Nanobody variants against an MmcQ-like protein

The target was an MmcQ-like protein from Pseudomonadota: MPQTPHQRAEAELTKHCLTFPETSAGPGWQTTRGLYVRQKMFCVFGAKGEPLNELTVIMKLPISAEMAAELPFVREARGWFKQHNWVTAHFGSSDDVLAEIETLKGWLKQSYVAVAPKKLGRMLP

The starting nanobody, numbered sequentially along its chain, was: QLQLVESGGGLVQAGGSMRLSCAASRNVINYEVGWHRQAPGKQRELVAKILDDSTEYADSVKGRFTISRDNTKNTVYLQMNSLKVEDTAVYYCAASIPFDIDDYWGQGTQVTVSS

Backbone model:
Amino acid sequence: MPQTPHQRAEAELTKHCLTFPETSAGPGWQTTRGLYVRQKMFCVFGAKGEPLNELTVIMKLPISAEMAAELPFVREARGWFKQHNWVTAHFGSSDDVLAEIETLKGWLKQSYVAVAPKKLGRMLP
Amino acid sequence: QLQLVESGGGLVQAGGSMRLSCAASRNVINYEVGWHRQAPGKQRELVAKILDDSTEYADSVKGRFTISRDNTKNTVYLQMNSLKVEDTAVYYCAASIPFDIDDYWGQGTQVTVSS
Repeated sequence: MPQTPHQRAEAELTKHCLTFPETSAGPGWQTTRGLYVRQKMFCVFGAKGEPLNELTVIMKLPISAEMAAELPFVREARGWFKQHNWVTAHFGSSDDVLAEIETLKGWLKQSYVAVAPKKLGRMLP
Repeated sequence: QLQLVESGGGLVQAGGSMRLSCAASRNVINYEVGWHRQAPGKQRELVAKILDDSTEYADSVKGRFTISRDNTKNTVYLQMNSLKVEDTAVYYCAASIPFDIDDYWGQGTQVTVSS
């Protein structure tokens, strides 16, 4: 069965993040998919009931969160997660998620660095 | 699913101390975990919460209560010092995730502070 652009984006982002030191993929919150550095989650893909032609990406952006909030595919965080710079990007069925791959890779590196022990973050170029 | 069980409540005299425990069925390192309380006839209120290395407290308990986490035991604690009669309530442990208001709740533990 052919993958959607959203499924291809998730696969590429996962492959990219798994090159970071001590990362793994596993179940996220509820029915989502998570990327971890050791035990700490730095990325979540999906949302409950999300169709294959949509993609949600949740990550921690201590540097970019304020600017990212101005983008049309970024959703406002709630409560204390907003205060801790967690950001949700949502790409609907008509959104060109593949056009944003390089932006998302940069954000996921930021999220990894924000979550990982300092020495692991310093190993990234 | 995540399950939470509170313990450590009971009767204590004003000025005394008590520690509540919230045992989780799995590691809660990736959750916001908080203690809430509900006094008779009042709405449930946040008492303290912890996410990553950050903590936050209700004004009414600052300086008297401390939230902490032991990830090796999957347990979150609430140390309550200088207890007042006004602290009498059922205390609940809750865990939440980003952008979802469907929290995981324990069944609660009663704390009664007598004068």

Every structure here was computed, and every verdict on binding is a prediction from a modelled interface, not a measurement.

The first design changed the binder's N to G at position 27 in CDR1 and I to L at position 101 in CDR3. N27 had grazed the target's Q39, while I101 had no lasting contact. The ranking was essentially unchanged, so the start remained the incumbent. G27 found no partner, L101 brushed the target's R78, and the binder's R26 gained a hydrogen bond to the target backbone at G28, with no evident net benefit.

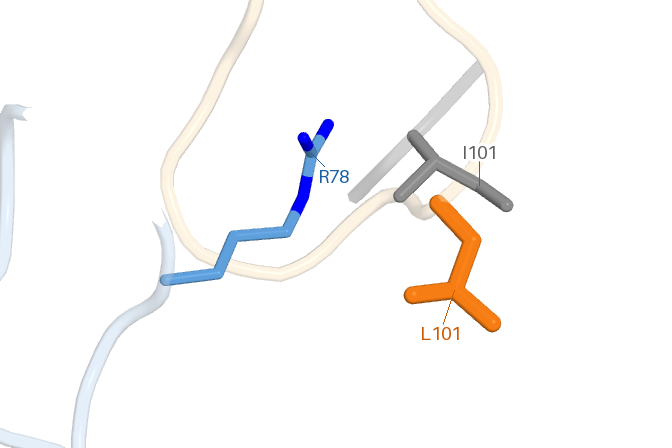
I to L at position 101, with the old side chain gray, the new one orange and the target's R78 blue. Dashes in these pictures mark polar contacts in a single prediction; the text counts only contacts that most of the models share.

Next came D to E at position 52 in CDR2, with F to V at position 99 in CDR3. D52 had formed a salt bridge with the target's K60, and F99 had rested against its I58, E76, A77 and T88. This design ranked higher and became the incumbent. E52 kept the bridge, packed against the target's H84 and hydrogen-bonded to its W86, while V99 only skimmed its I58 and R78. The binder's R26 gained hydrogen bonds to target residues P27, G28 and Y36, and its N30 lost one to the target's Q39. Glutamate's extra reach may have helped, but neither mutation was tested alone.

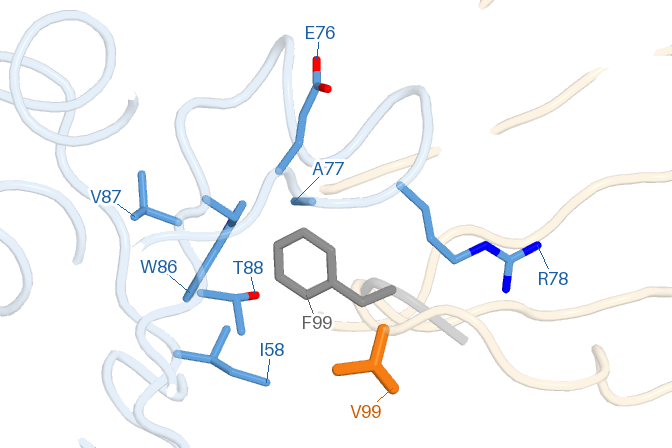
F to V at position 99, near target residues including I58, E76, A77, R78 and T88.

The third design made one mutation, I to V at position 97, where the CDR3 isoleucine lay against the target's W29 and Q30. It was expected to be a weaker binder. Valine retained W29 but no longer reached Q30, suggesting that isoleucine's additional carbon supplied useful packing.

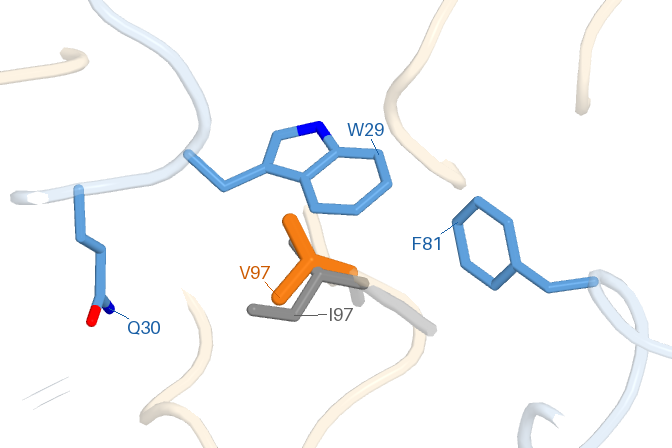
I to V at position 97, with the target's W29, Q30 and F81.

Then T to I at position 55 in CDR2 was paired with P to L at position 98 in CDR3. T55 had lightly touched the target's W80. P98 had packed against its W29 and F81 and shared a backbone-to-backbone hydrogen bond with its R78. The design ranked far lower. No reliable binding arrangement emerged, so the new contacts could not be read. Proline's rigid ring may have held the loop in shape, although the mutation at 55 could also have contributed.

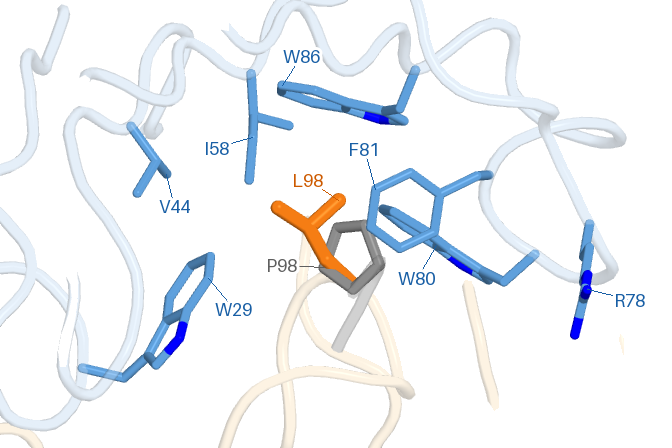
P to L at position 98, among target residues including W29, I58, R78 and F81.

In CDR1, E to M at position 32 replaced a side chain lying against the target's W80 and F81. The result ranked below the incumbent. Methionine still met both rings, but three hydrogen bonds disappeared, from the binder's R26, N30 and P98 to the target's Y36, W29 and R78, respectively. A hydrophobic side chain generally suits aromatic neighbours, yet this one apparently disturbed the wider fit.

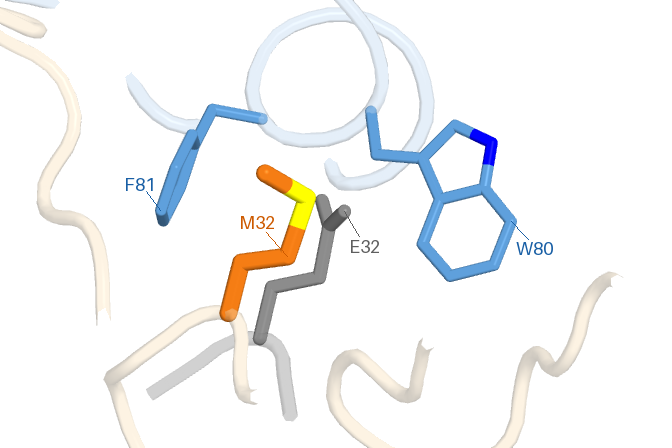
E to M at position 32, beside the target's W80 and F81.

Another CDR1 design changed R to K at position 26. The arginine had hydrogen-bonded to the target's Y36 and to its backbone at P27 and G28. A weaker binder was predicted. Lysine made only glancing contact with the target's G28 and Q30. Since the positive charge was preserved, the likely loss was arginine's broad guanidinium group, which can donate several hydrogen bonds at once.

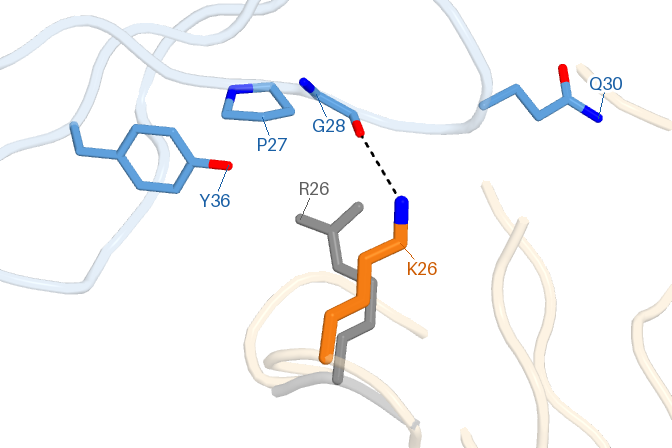
R to K at position 26, with the target's P27, G28, Q30 and Y36.

Back in CDR3, V to T at position 99 altered a residue that just brushed the target's I58 and R78. This design ranked about level with the incumbent, which stayed. Threonine made the same faint contacts, while the target's R78 gained packing from the binder's I101 and lost a salt bridge with its D103. A hydroxyl seemed tolerable on a side chain of similar shape.

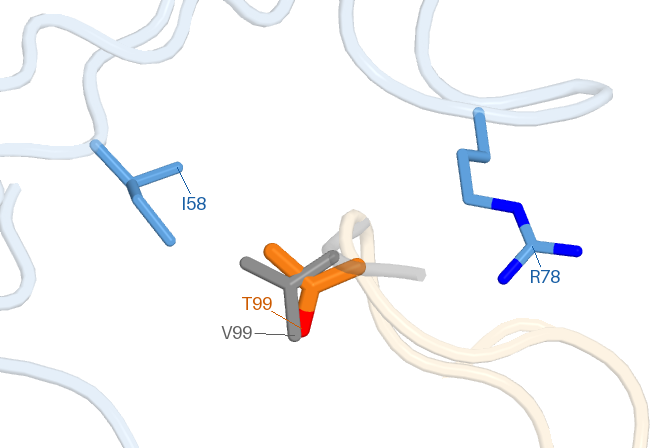
V to T at position 99, near the target's I58 and R78.

The following design changed I to D at position 101. In the incumbent, this CDR3 isoleucine packed against the target's Q30 and made a backbone hydrogen bond to its R78. The variant was expected to be a stronger binder and was carried forward. Aspartate kept the backbone bond and gave up the packing. Those contacts did not explain the gain, though a negative charge plausibly suited the target's nearby K48 and R78.

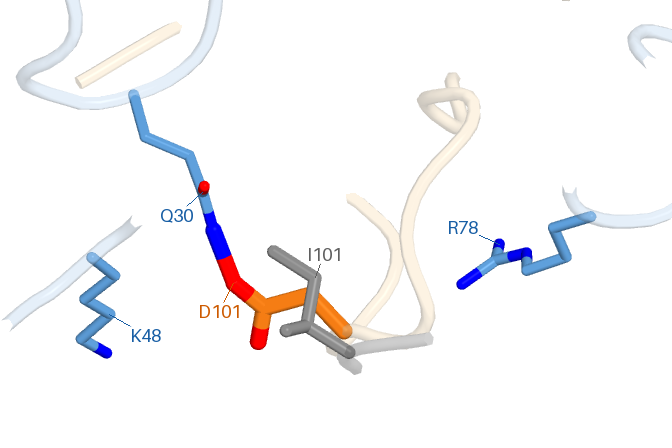
I to D at position 101, with the target's Q30, K48 and R78.

In CDR2, L to W at position 51 replaced a leucine nestled against the target's W80, F81 and H84. The design ranked far below the new incumbent. Tryptophan added the target's W86 to those neighbours, and the binder's V99 and D102 gained contacts with the target's I58 and K48. However, the binder's E32 and E52 lost some packing, and its P98 lost the backbone bond to the target's R78. The large ring probably displaced the surrounding loops.

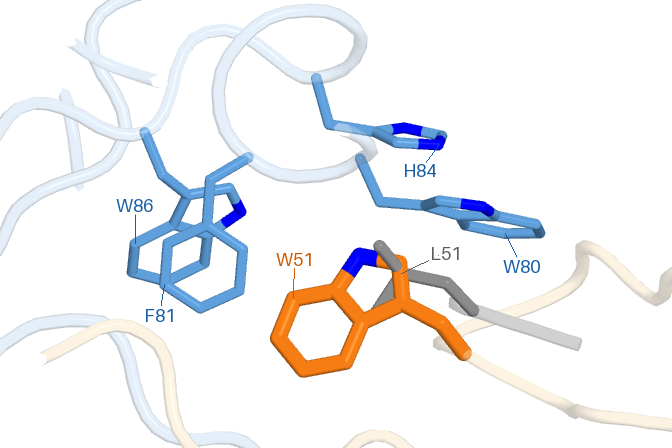
L to W at position 51, among the target's W80, F81, H84 and W86.

Further along CDR2, E to K at position 56 reversed the charge of a residue resting on the target's W80. This one ranked higher and took over as the incumbent. Lysine rested on the same ring, so the contacts offered no clear explanation. A positive side chain can interact favorably with the face of a tryptophan, which was one possible reason.

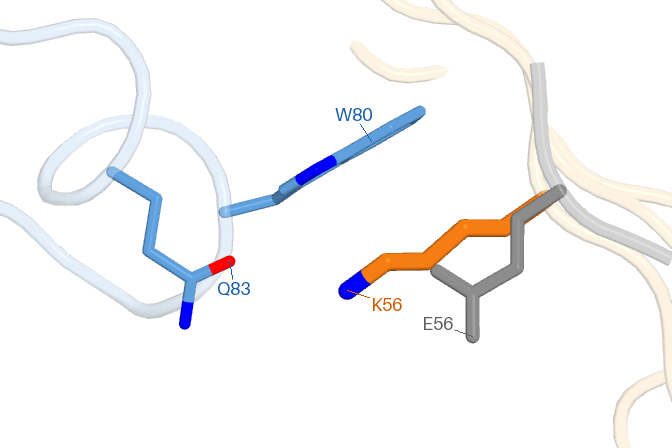
E to K at position 56, beside the target's W80 and Q83.

The next design combined V to I at position 28 in CDR1 with I to G at position 97 in CDR3. V28 had no persistent target contact, whereas I97 leaned on the target's W29. The pair was expected to make a much weaker binder. I28 remained unengaged, and G97 traded the packing for a backbone hydrogen bond to the target's R78. Elsewhere in the binder, N27 and Y104 gained hydrogen bonds to the target while R26 and D101 lost some. Glycine may have left a gap and loosened the loop, though its effect was not isolated.

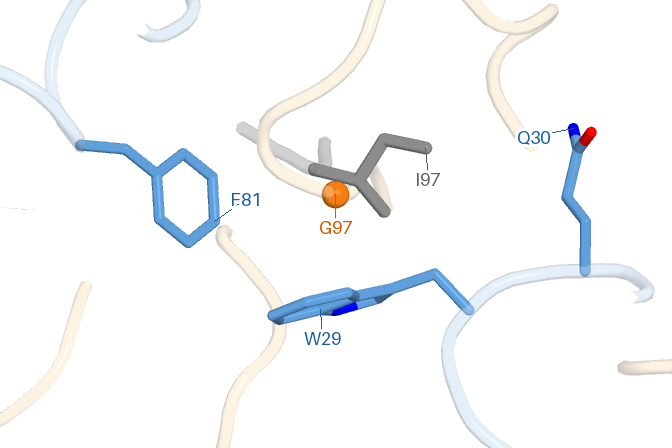
I to G at position 97, with the target's W29, Q30 and F81.

With L to F at position 51, the series returned to the CDR2 leucine touching the target's W80, F81 and H84. The design ranked far lower. Like tryptophan, phenylalanine also reached the target's W86, but the binder's N30, P98 and D101 all lost backbone hydrogen bonds across the interface. Both aromatic replacements suggested that there was little room for anything bulkier than leucine.

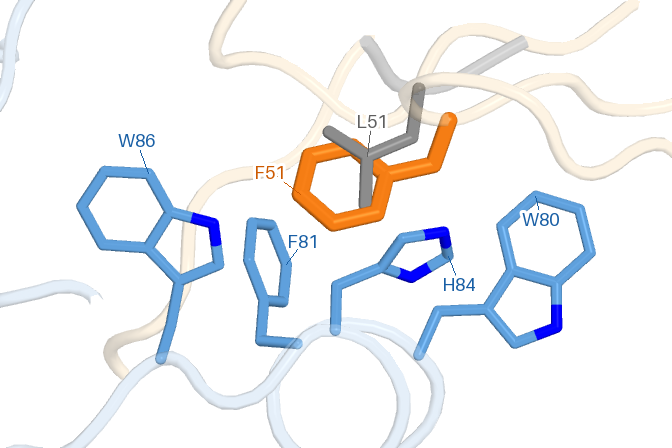
L to F at position 51, among the target's W80, F81, H84 and W86.

Then came N to Y at position 30 in CDR1. The asparagine had packed against the target's W29 and M41, hydrogen-bonding through its own backbone to W29 and also to the backbone of M41. The prediction was for weaker binding. Tyrosine lay against the target's W86 and V115 instead. The binder's E52 and D102 picked up polar contacts, while its P98 and D101 lost hydrogen bonds. The ring probably could not fit where the small amide had anchored the loop.

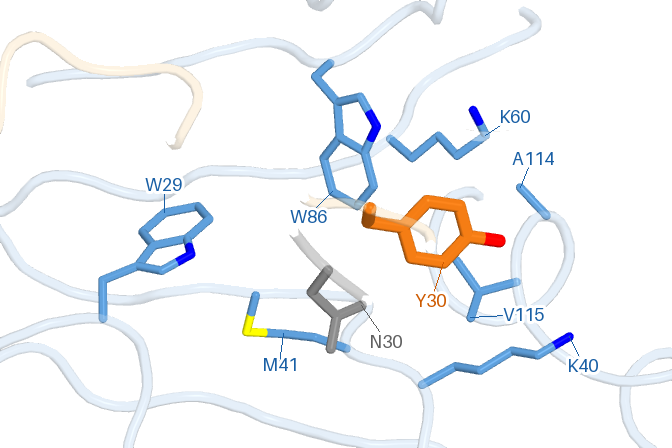
N to Y at position 30, with target residues including W29, M41, W86 and V115.

Another pairing changed I to L at position 29 in CDR1 and I to V at position 97 in CDR3. These isoleucines had contacted the target's K40 and W29, respectively. The design ranked lower. Both contacts survived, and V97 gained a backbone hydrogen bond to the target's R78, but the binder's D101 lost its bonds to the target's Q30 and R78. Valine at 97 had already ranked lower alone, making it the likelier cause.

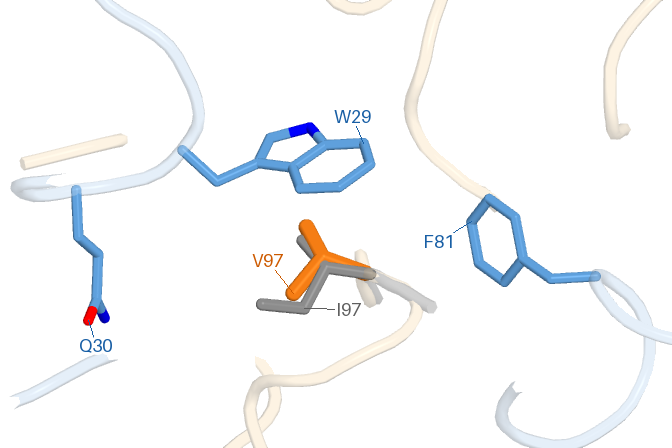
I to V at position 97, near the target's W29, Q30 and F81.

In CDR3, V to D at position 99 replaced a valine in light contact with the target's I58, R78 and T88. This design was expected to bind more weakly. Aspartate formed a salt bridge with the target's R75, and the hydrogen bonds to the target's Q30 and R78 passed from the binder's D101 to its D100. The new attraction may have pulled the loop into a less favorable register.

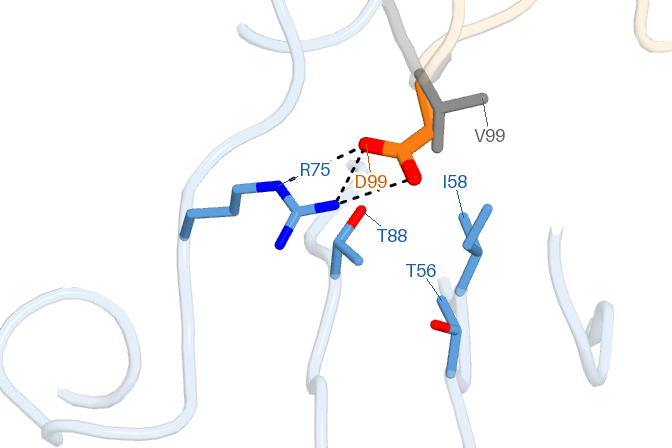
V to D at position 99, with the target's T56, I58, R75 and T88.

A further design joined R to E at position 26 in CDR1 with D to I at position 103 in CDR3. R26 had hydrogen-bonded to the target's P27, G28 and Y36, and D103 had formed a salt bridge with its R78. The combination ranked far below the incumbent. E26 merely grazed the target's G28 and Q30, and I103 held no stable contact. The binder's I29, P98 and D101 also lost interactions, although its L2 and D102 gained some. Removing two polar anchors probably explained the fall, but their shares could not be separated.

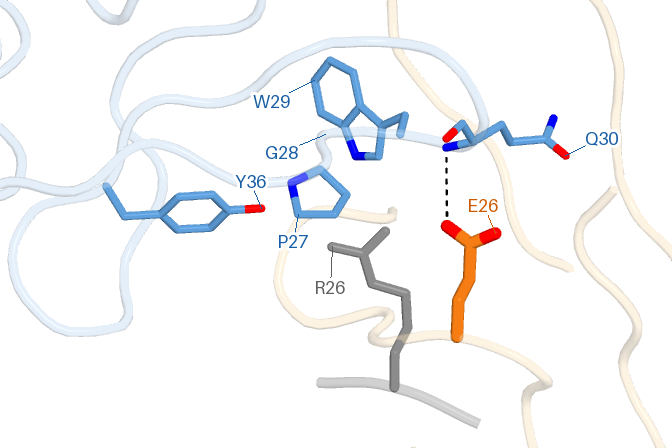
R to E at position 26, with the target's P27, G28, W29, Q30 and Y36.

The best design overall carried D to E at position 52, E to K at position 56, F to V at position 99 and I to D at position 101. It ranked far higher than the start, and its interface was predicted with confidence.

Its sequence was: QLQLVESGGGLVQAGGSMRLSCAASRNVINYEVGWHRQAPGKQRELVAKILEDSTKYADSVKGRFTISRDNTKNTVYLQMNSLKVEDTAVYYCAASIPVDDDDYWGQGTQVTVSS

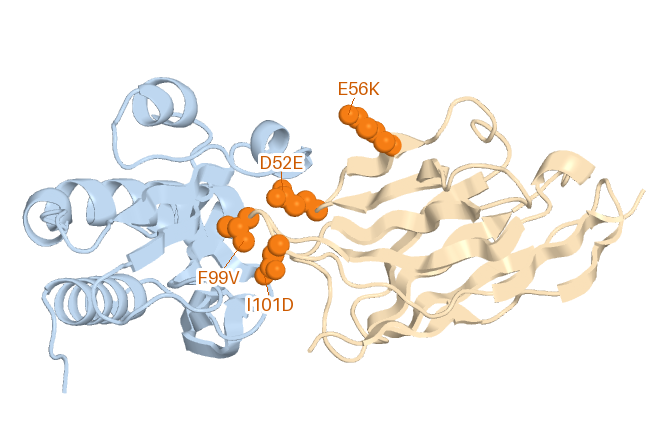
The whole final complex, with the target pale blue, the binder pale orange and side chains that differ from the start as orange spheres.

Taken together, the predictions favored a close fit around the target's aromatic residues. The binder's L51 suited the target's W80, F81 and H84, flanked by glutamate at binder position 32 and lysine at 56. Against the target's W29, the preferred binder residues were a small amide at 30, isoleucine at 97 and probably proline at 98.

Around that packing, they favored polar anchors on the binder: arginine at 26 for the target's P27, G28 and Y36, glutamate at 52 for its K60 and W86, and probably aspartate at 103 for its R78. In the final model, aspartate at binder position 101 linked the target's Q30, K48 and R78. Binder position 99 accepted a small, neutral valine or threonine. The predictions argued against aromatic bulk at binder positions 30 and 51, smaller residues at 97, methionine at 32, aspartate at 99 and even lysine at 26. An added contact tended not to help when it came at the cost of existing backbone hydrogen bonds.